The target is a DUF6794 domain-containing protein from Monoglobus pectinilyticus.

Target sequence: MNLYSEIENIFPTLESLFSEKDLLKFKNTRIIDLYRYHFGLGTWIRNNLIYPKDSVLCDLFIENGIEQPDDMSSFIIKLFHYYVWNKI

Starting nanobody, numbered sequentially rather than by an antibody scheme: EVQLVESGGGLVQAGESLRLSCAASGSIASRYVMGWYRQPPGKQREGVAAITSSGNTYYAESVKGRFAISKANAKNTVYLQMNSLRPEDTAVYYCKVVQNRQRYWGQGTQVTVSS

Co-folded model of the target and the binder:
């Protein structure tokens, strides 16, 4: 099971958390400003995808050397931002 | 087993600074993510800052550039330097640690910023 493919599988779910307006705002956020989502989207990601017991995604992150939940959500947000940018 | 004790809160005027401390049991600060959260009067608890075991830091947009999270692993203590304080920063500030996917909270310290 590949970490990146598991992250890609959650992108439709993450997208559904946004209104069209908020998704456009997220898309237009500079990469260096993505930290601003840490306690919004990032909190949702940690509570729903990382902290639950027996999370496969959490286990995959650990296997790939990313052991801290806040770094896991930061990584997901960066990849999701790239996904949103490449989706027309 | 997990013990977190906040200190450093108080009453200050707008524009002043405070430094909060969170003393943790054991070697928690060197091994786990620690953070600061706050609960303003009549509002839900919100995230302020977090620091990972490797030293990566995260900030809420409302405090970025004014607050700085740091830690002293030898003292097993996490700090929040709060500069340029404003009345909207008034809240009970809580220390948090995430150990083994479980969240633990301190009892909180009151910060009141008068205009």
């Amino acid at each position: 099971m590949n970490l990146y493919s598991e992250i890609e599988n959650i992108f439709p779910t993450l997208e559904s958390l946004f209104s069209e307006k908020d998704l456009l705002k997220f898309k237009n956020t500079r990469i260096i400003d993505l930290y601003r989502y840490h306690f919004g989207l990032g909190t949702w990601i940690r509570n729903n995808l990382i902290y639950p017991k027996d999370s496969v995604l959490c286990d995959l992150f650990i296997e790939n050397g990313i052991e801290q939940p806040d770094d896991m959500s930061s990584f997901i947000i960066k990849l999701f931002h790239y996904y949103v940018w490449n989706k027309i | 087993e997990v013990q977190l004790v906040e200190s450093g809160g108080g009453l200050v005027q707008a524009g002043e600074s405070l430094r909060l401390s969170c003393a943790a049991s054991g070697s928690i600060a060197s091994r786990y993510v620690m953070g600061w959260y706050r609960q303003p009067p009549g509002k839900q608890r919100e995230g302020v800052a977090a620091i990972t075991s490797s030293g990566n830091t995260y900030y809420a947009e409302s405090v970025k550039g004014r607050f700085a999270i740091s830690k002293a692993n030898a003292k097993n203590t996490v700090y929040l330097q709060m500069n340029s304080l404003r009345p909207e920063d008034t809240a009970v500030y809580y220390c948090k640690v995430v150990q083994n996917r479980q969240r633990y909270w301190g009892q909180g310290t009151q910060v009141t910023v008068s205009s």

All structures and outcomes here are computed predictions, unverified by measurement.

## Variant 1: N56R

The binder's Asn56, in CDR2, hydrogen-bonds to the target's Asp71. With N56R under evaluation, the predicted result is a looser binder than the incumbent, here the starting design. Arginine could pair with aspartate, but the model cannot place this variant reliably, leaving the loss unexplained.

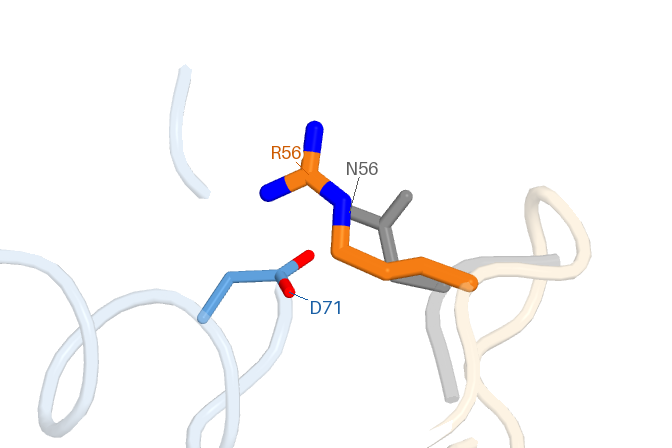
N56R overlaid on the earlier pose near target Asp71, with the old side chain gray, the new one orange and the target blue. Dashes in these pictures mark polar contacts in a single prediction; the discussion ignores those that don't recur across predictions.

## Variant 2: R101G

In CDR3, Arg101 lies against the target's Cys58 and forms a salt bridge with its Asp59. In a word, the prediction for R101G is worse. No dependable pose emerges. Glycine probably forfeits the charge pairing and packing while making the loop more flexible.

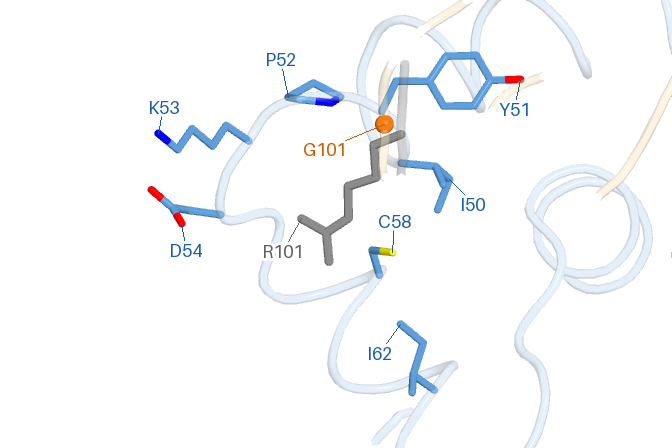
R101G overlaid on the earlier pose near target Tyr51, Cys58 and Ile62.

## Variant 3: Y58F, V98F, Q102E

The binder's Tyr58, in CDR2, rests on target His38, Asp70 and Ser74 and hydrogen-bonds to Asp71. In CDR3, Val98 touches target Tyr51, while Gln102 has no stable partner. Under Y58F, V98F and Q102E, interaction is predicted to be disfavoured. The pose is uncertain. Phenylalanine lacks the hydroxyl for bonding to Asp71, but no single substitution can be blamed.

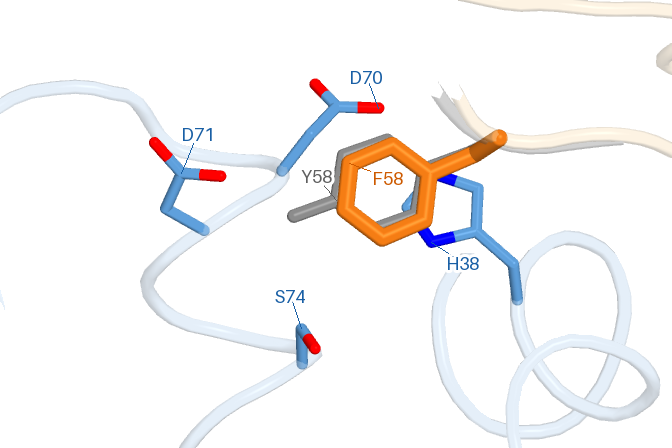
Y58F overlaid on the earlier pose near target His38, Asp70, Asp71 and Ser74.

## Variant 4: R31D

Arg31, in CDR1, only grazes the target's Gln68. R31D on the target: a predicted impairment. The variant has no reliable pose, though an acid here may be repelled by the target's nearby Glu67. The starting design remains the incumbent.

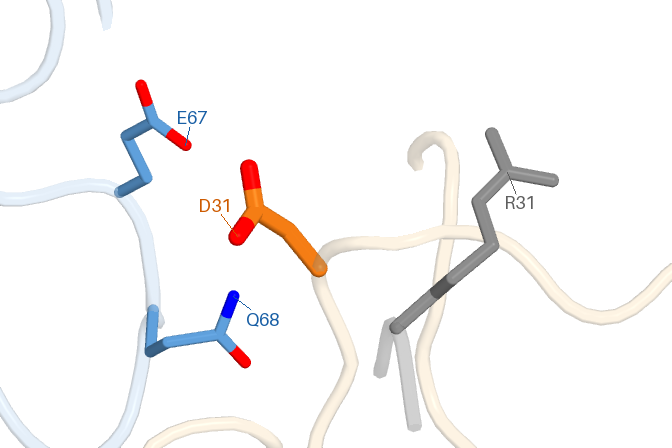
R31D overlaid on the earlier pose near target Glu67 and Gln68.

## Variant 5: V33A, N56R, V98Y

Val33, in CDR1, touches target Gln68 and Asp70 and bonds to Gln68 through its backbone. The binder's Asn56 meets target Asp71, and its Val98 meets Tyr51. Bearing V33A, N56R and V98Y, the binder is predicted to bind more strongly and becomes the incumbent.

Ala33 gives up the packing but keeps the backbone bond, Arg56 forms a salt bridge with Asp71, and Tyr98 spans target Tyr51 and Pro69. Aromatic rings pack well against tyrosine and proline, which may help. Since N56R alone fares worse, the gain seems to need at least one of the other substitutions.

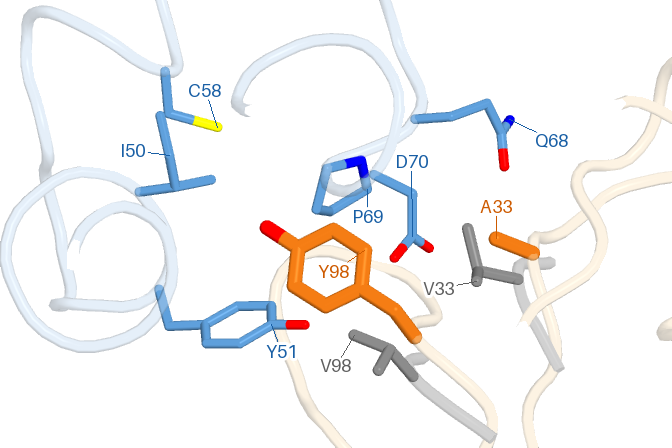
V98Y and V33A near target Tyr51, Gln68, Pro69 and Asp70.

## Variant 6: T52N, Y59N, Y98I

In CDR2, Thr52 sits against target Gln68, and Tyr59 brushes target Tyr35 and Phe39. The binder's Tyr98 covers target Tyr51 and Pro69. T52N, Y59N and Y98I are expected to render the binder far less potent than the incumbent. No trustworthy pose results. Losing the ring at 98 is a plausible cause, inseparable here from the CDR2 changes.

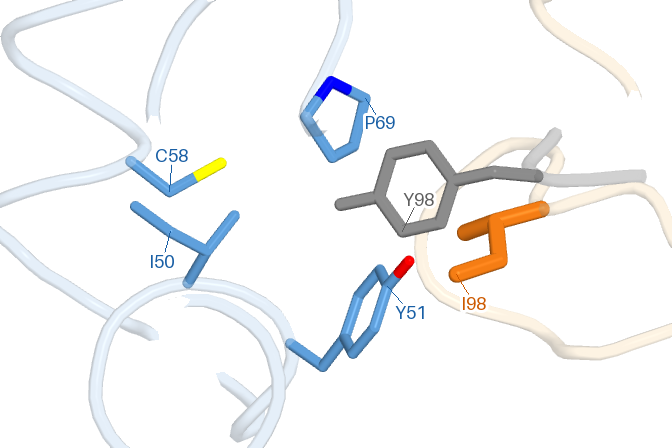
Y98I overlaid on the earlier pose near target Tyr51 and Pro69.

## Variant 7: A50P, Y58L, Y98R

Ala50, in CDR2, skims target Phe39 and Asp70. The binder's Tyr58 occupies the target's His38–Asp71 patch, and its Tyr98 the Tyr51–Pro69 patch. The combination of A50P, Y58L and Y98R yields a much looser predicted binder, with no credible placement. Proline may distort the strand leading into CDR2, and arginine may suit the ring-lined patch poorly.

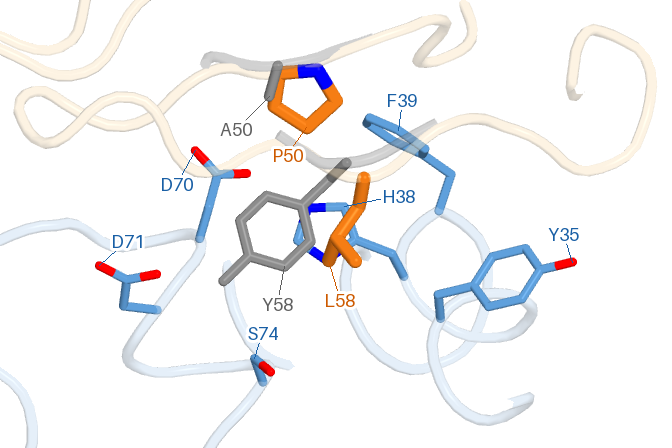
Y58L and A50P overlaid on the earlier pose near target His38, Phe39, Asp70 and Asp71.

## Variant 8: R31Q, Y32G, Y98L

The binder's Arg31 and Tyr32, in CDR1, lightly touch target Gln68, while its Tyr98 lies on Tyr51 and Pro69. Summed up, the prediction for R31Q, Y32G and Y98L is far worse. Again the pose is unresolved. Each replacement of Tyr98 accompanies a large loss, suggesting that its ring matters, although none is tested alone.

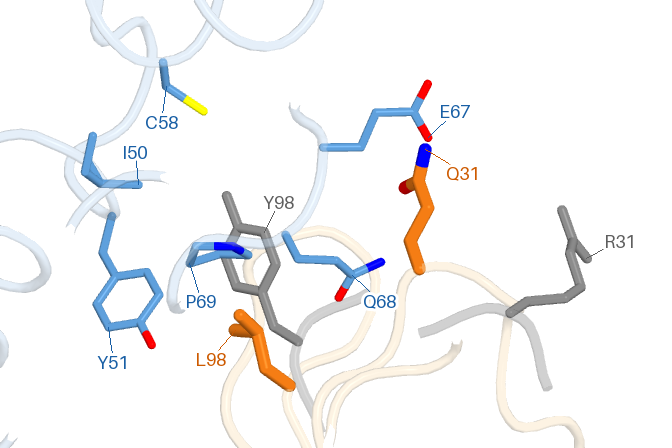
Y98L and R31Q near target Tyr51, Glu67, Gln68 and Pro69.

## Variant 9: Q102E

Gln102, in CDR3, makes no lasting contact with the target. Under Q102E, the predicted interaction is essentially unaffected, and variant 5 stays the incumbent. Glu102 forms a salt bridge with the target's Lys53, but an exposed pair on flexible loops may gain little over contact with water.

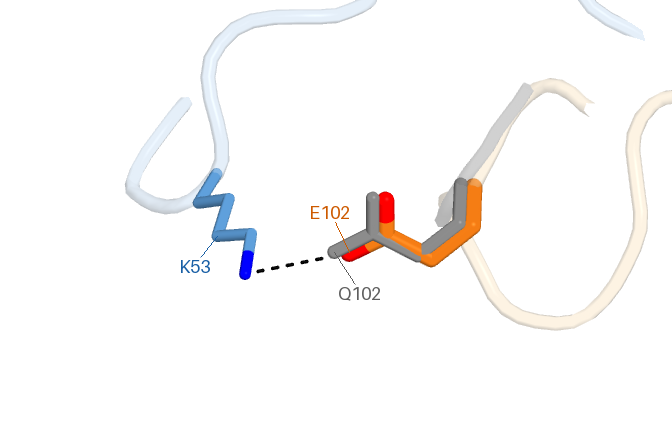
Q102E near target Lys53.

## Variant 10: R56K

The binder's Arg56 pairs with target Asp71. R56K on the target: a predicted wash. Lys56 loses the salt bridge and sits near the like charge of target Lys78. The bridge therefore seems dispensable in this background, and the substitution is not kept.

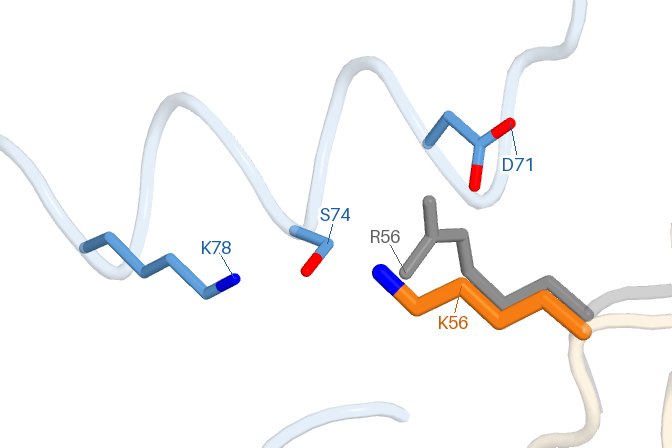
R56K near target Asp71, Ser74 and Lys78.

## Variant 11: Y58L

The binder's Tyr58 contacts target His38, Asp70 and Ser74 and hydrogen-bonds to Asp71. Bearing Y58L, the binder is predicted to bind with about unchanged strength, so the incumbent stands.

Leu58 settles against target Tyr35 and His38. In CDR3, Tyr98 gains a backbone hydrogen bond with target Gln68 and Arg101 reaches target Ile62, while Arg103 loses its bond to target Asn47. The new contacts may offset those lost.

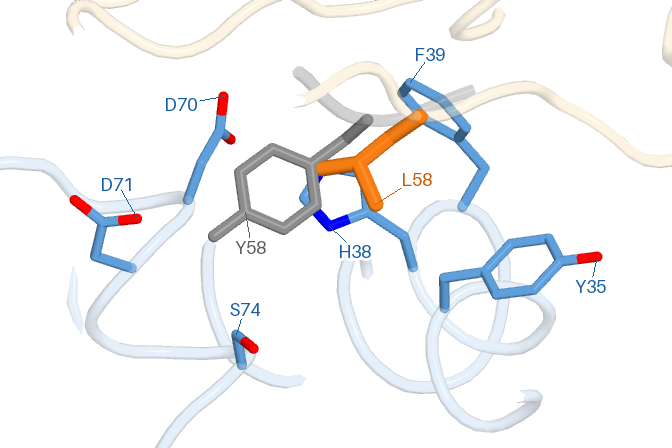
Y58L near target Tyr35, His38, Asp70, Asp71 and Ser74.

## Variant 12: Y59R

The binder's Tyr59 makes glancing contact with target Tyr35 and Phe39. Y59R is expected to leave the binder about as potent as the incumbent, and is not adopted. Arg59 just reaches Phe39, while framework Lys64 gains a hydrogen bond to Tyr35 but approaches the positive charge of target Arg36. Position 59 appears peripheral.

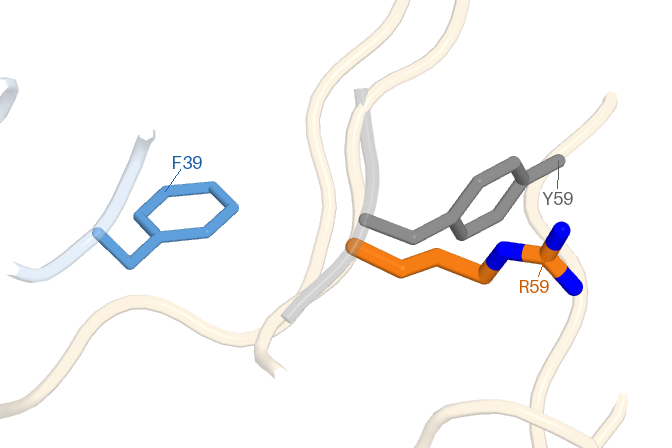
Y59R near target Phe39.

## Variant 13: Y32I

Tyr32, in CDR1, brushes target Gln68. With Y32I under evaluation, the result is a tighter predicted binder and the new incumbent. Ile32 has no steady target partner, and the binder's Arg56 now lies near target Lys78, a like charge, so the contacts do not explain the gain. The smaller, branched side chain may favour a better CDR1 shape.

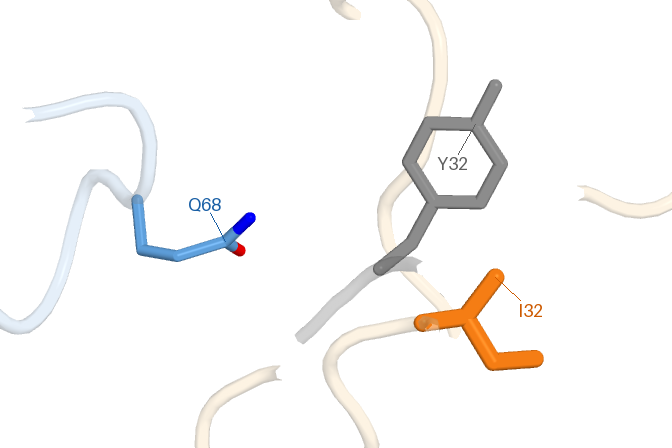
Y32I near target Gln68.

## Variant 14: S53N, Y59M, Q102E

Ser53, in CDR2, hydrogen-bonds to target Gln68. The binder's Tyr59 grazes target Tyr35 and Phe39, and its Gln102 has no regular partner. In a word, the prediction for S53N, Y59M and Q102E is better, and all are carried forward.

Asn53 only skims Gln68, Met59 keeps the light contacts, and Glu102 stays unpaired. Elsewhere, the binder's Arg31 gains a salt bridge with target Glu67, framework Ala60 takes over from Tyr37 against target Phe39, and Arg56 no longer crowds target Lys78. The benefit may come from a small reseating of the binder, with no one substitution clearly responsible.

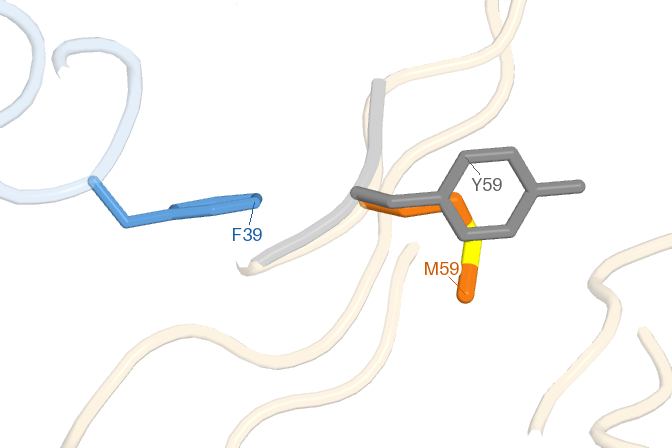
Y59M near target Phe39.

## Variant 15: I32Y

In this incumbent, the binder's Ile32 marginally touches target Gln68. Under I32Y, interaction is predicted to be strongly disfavoured. Tyr32 makes similarly faint contact. The binder's Ala33 regains a backbone bond to Gln68 and its Lys64 bonds to target Tyr35, but Arg31 loses its salt bridge with target Glu67. As in variant 13, isoleucine is preferred, plausibly through loop shape.

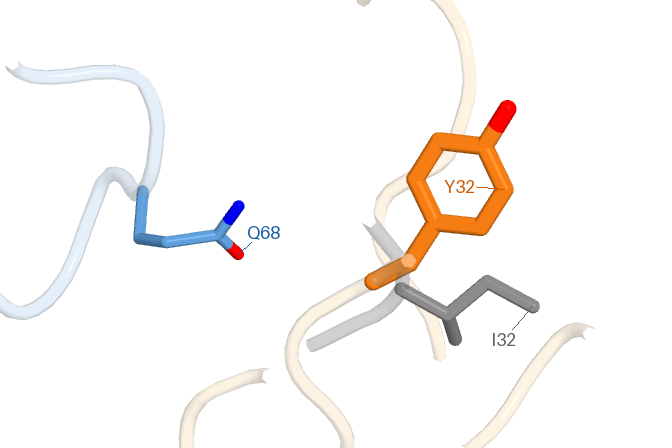
I32Y near target Gln68.

## Variant 16: I32Y, A33V, M59Y

The binder's Ile32 and Ala33 lie at the edge of target Gln68, and its Met59 brushes target Tyr35 and Phe39. I32Y, A33V and M59Y on the target: a predicted impairment. Val33 presses on Gln68, the tyrosines make only faint contact, and the binder's Ala60 leaves Phe39. The loss is milder than with I32Y alone, so the other substitutions may partly compensate.

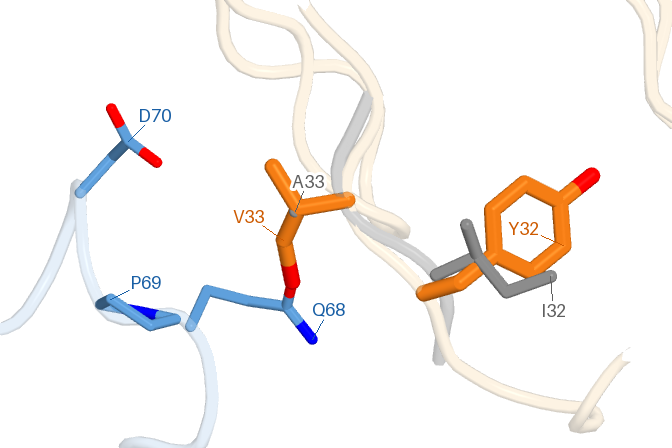
A33V and I32Y near target Gln68, Pro69 and Asp70.

## Variant 17: T52D, R56G, Y58L

In CDR2, Thr52 rests on target Gln68 and Arg56 pairs with target Asp71. The binder's Tyr58 lies on target His38, Phe39, Asp70 and Ser74, hydrogen-bonding to Asp71 and the Asp70 backbone. Bearing T52D, R56G and Y58L, the binder is predicted to bind far less strongly.

Asp52 sits close to Asp71, Gly56 loses contact, and Leu58 shifts to target Tyr35 and His38. The binder's Arg103 releases target Asn47, and its Lys64 bonds to Tyr35 while nearing target Arg36. Y58L alone is tolerated in an earlier background, so the likelier cause is adding an acid beside Asp71 while stripping away its partners together.

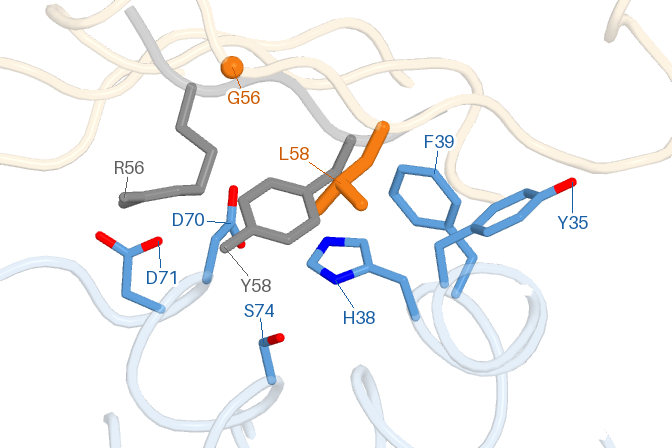
Y58L and R56G near target Tyr35, His38, Asp71 and Ser74.

## What the predictions favour

The best design is variant 14, carrying Y32I, V33A, S53N, N56R, Y59M, V98Y and Q102E. It is predicted to bind far better than the start, with moderate confidence in its interface.

Its sequence: EVQLVESGGGLVQAGESLRLSCAASGSIASRIAMGWYRQPPGKQREGVAAITNSGRTYMAESVKGRFAISKANAKNTVYLQMNSLRPEDTAVYYCKVYQNRERYWGQGTQVTVSS

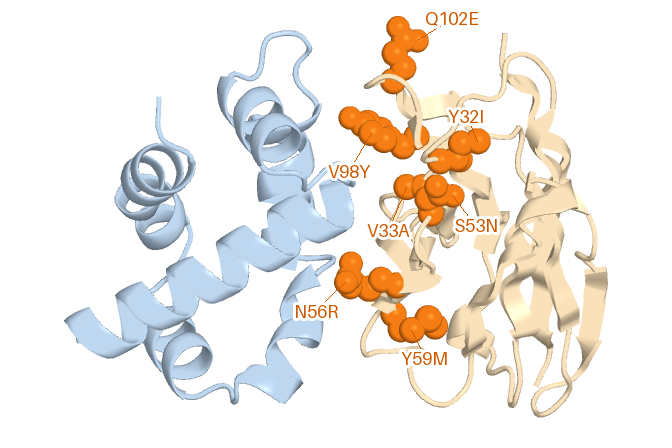
The whole final complex, with the target pale blue, the binder pale orange and side chains that differ from the start as orange spheres.

The predictions favour positive side chains facing the target's acids: Arg31 at Glu67, Arg101 at Asp59 and, less decisively, Arg56 at Asp71. They also favour tyrosine at binder position 98, covering target Tyr51 and Pro69, with the binder's Lys96 and Arg103 hydrogen-bonding to target Tyr51 and Asn47 respectively.

Binder position 58 suits a bulky residue against target His38, either tyrosine with its polar bonds or, in one background, leucine. Framework Ala60, Glu61 and Lys64 meet target Phe39, Arg36 and Tyr35, though their importance is untested. Isoleucine is preferred to tyrosine at binder position 32 despite little direct contact, while 59 and 102 appear permissive.

The predictions argue against an acid at binder position 31 or glycine at 101. On the weaker evidence of combined substitutions, they also discourage replacing Thr52, especially with an acid, giving up Tyr98, or removing Arg56 and Tyr58 together.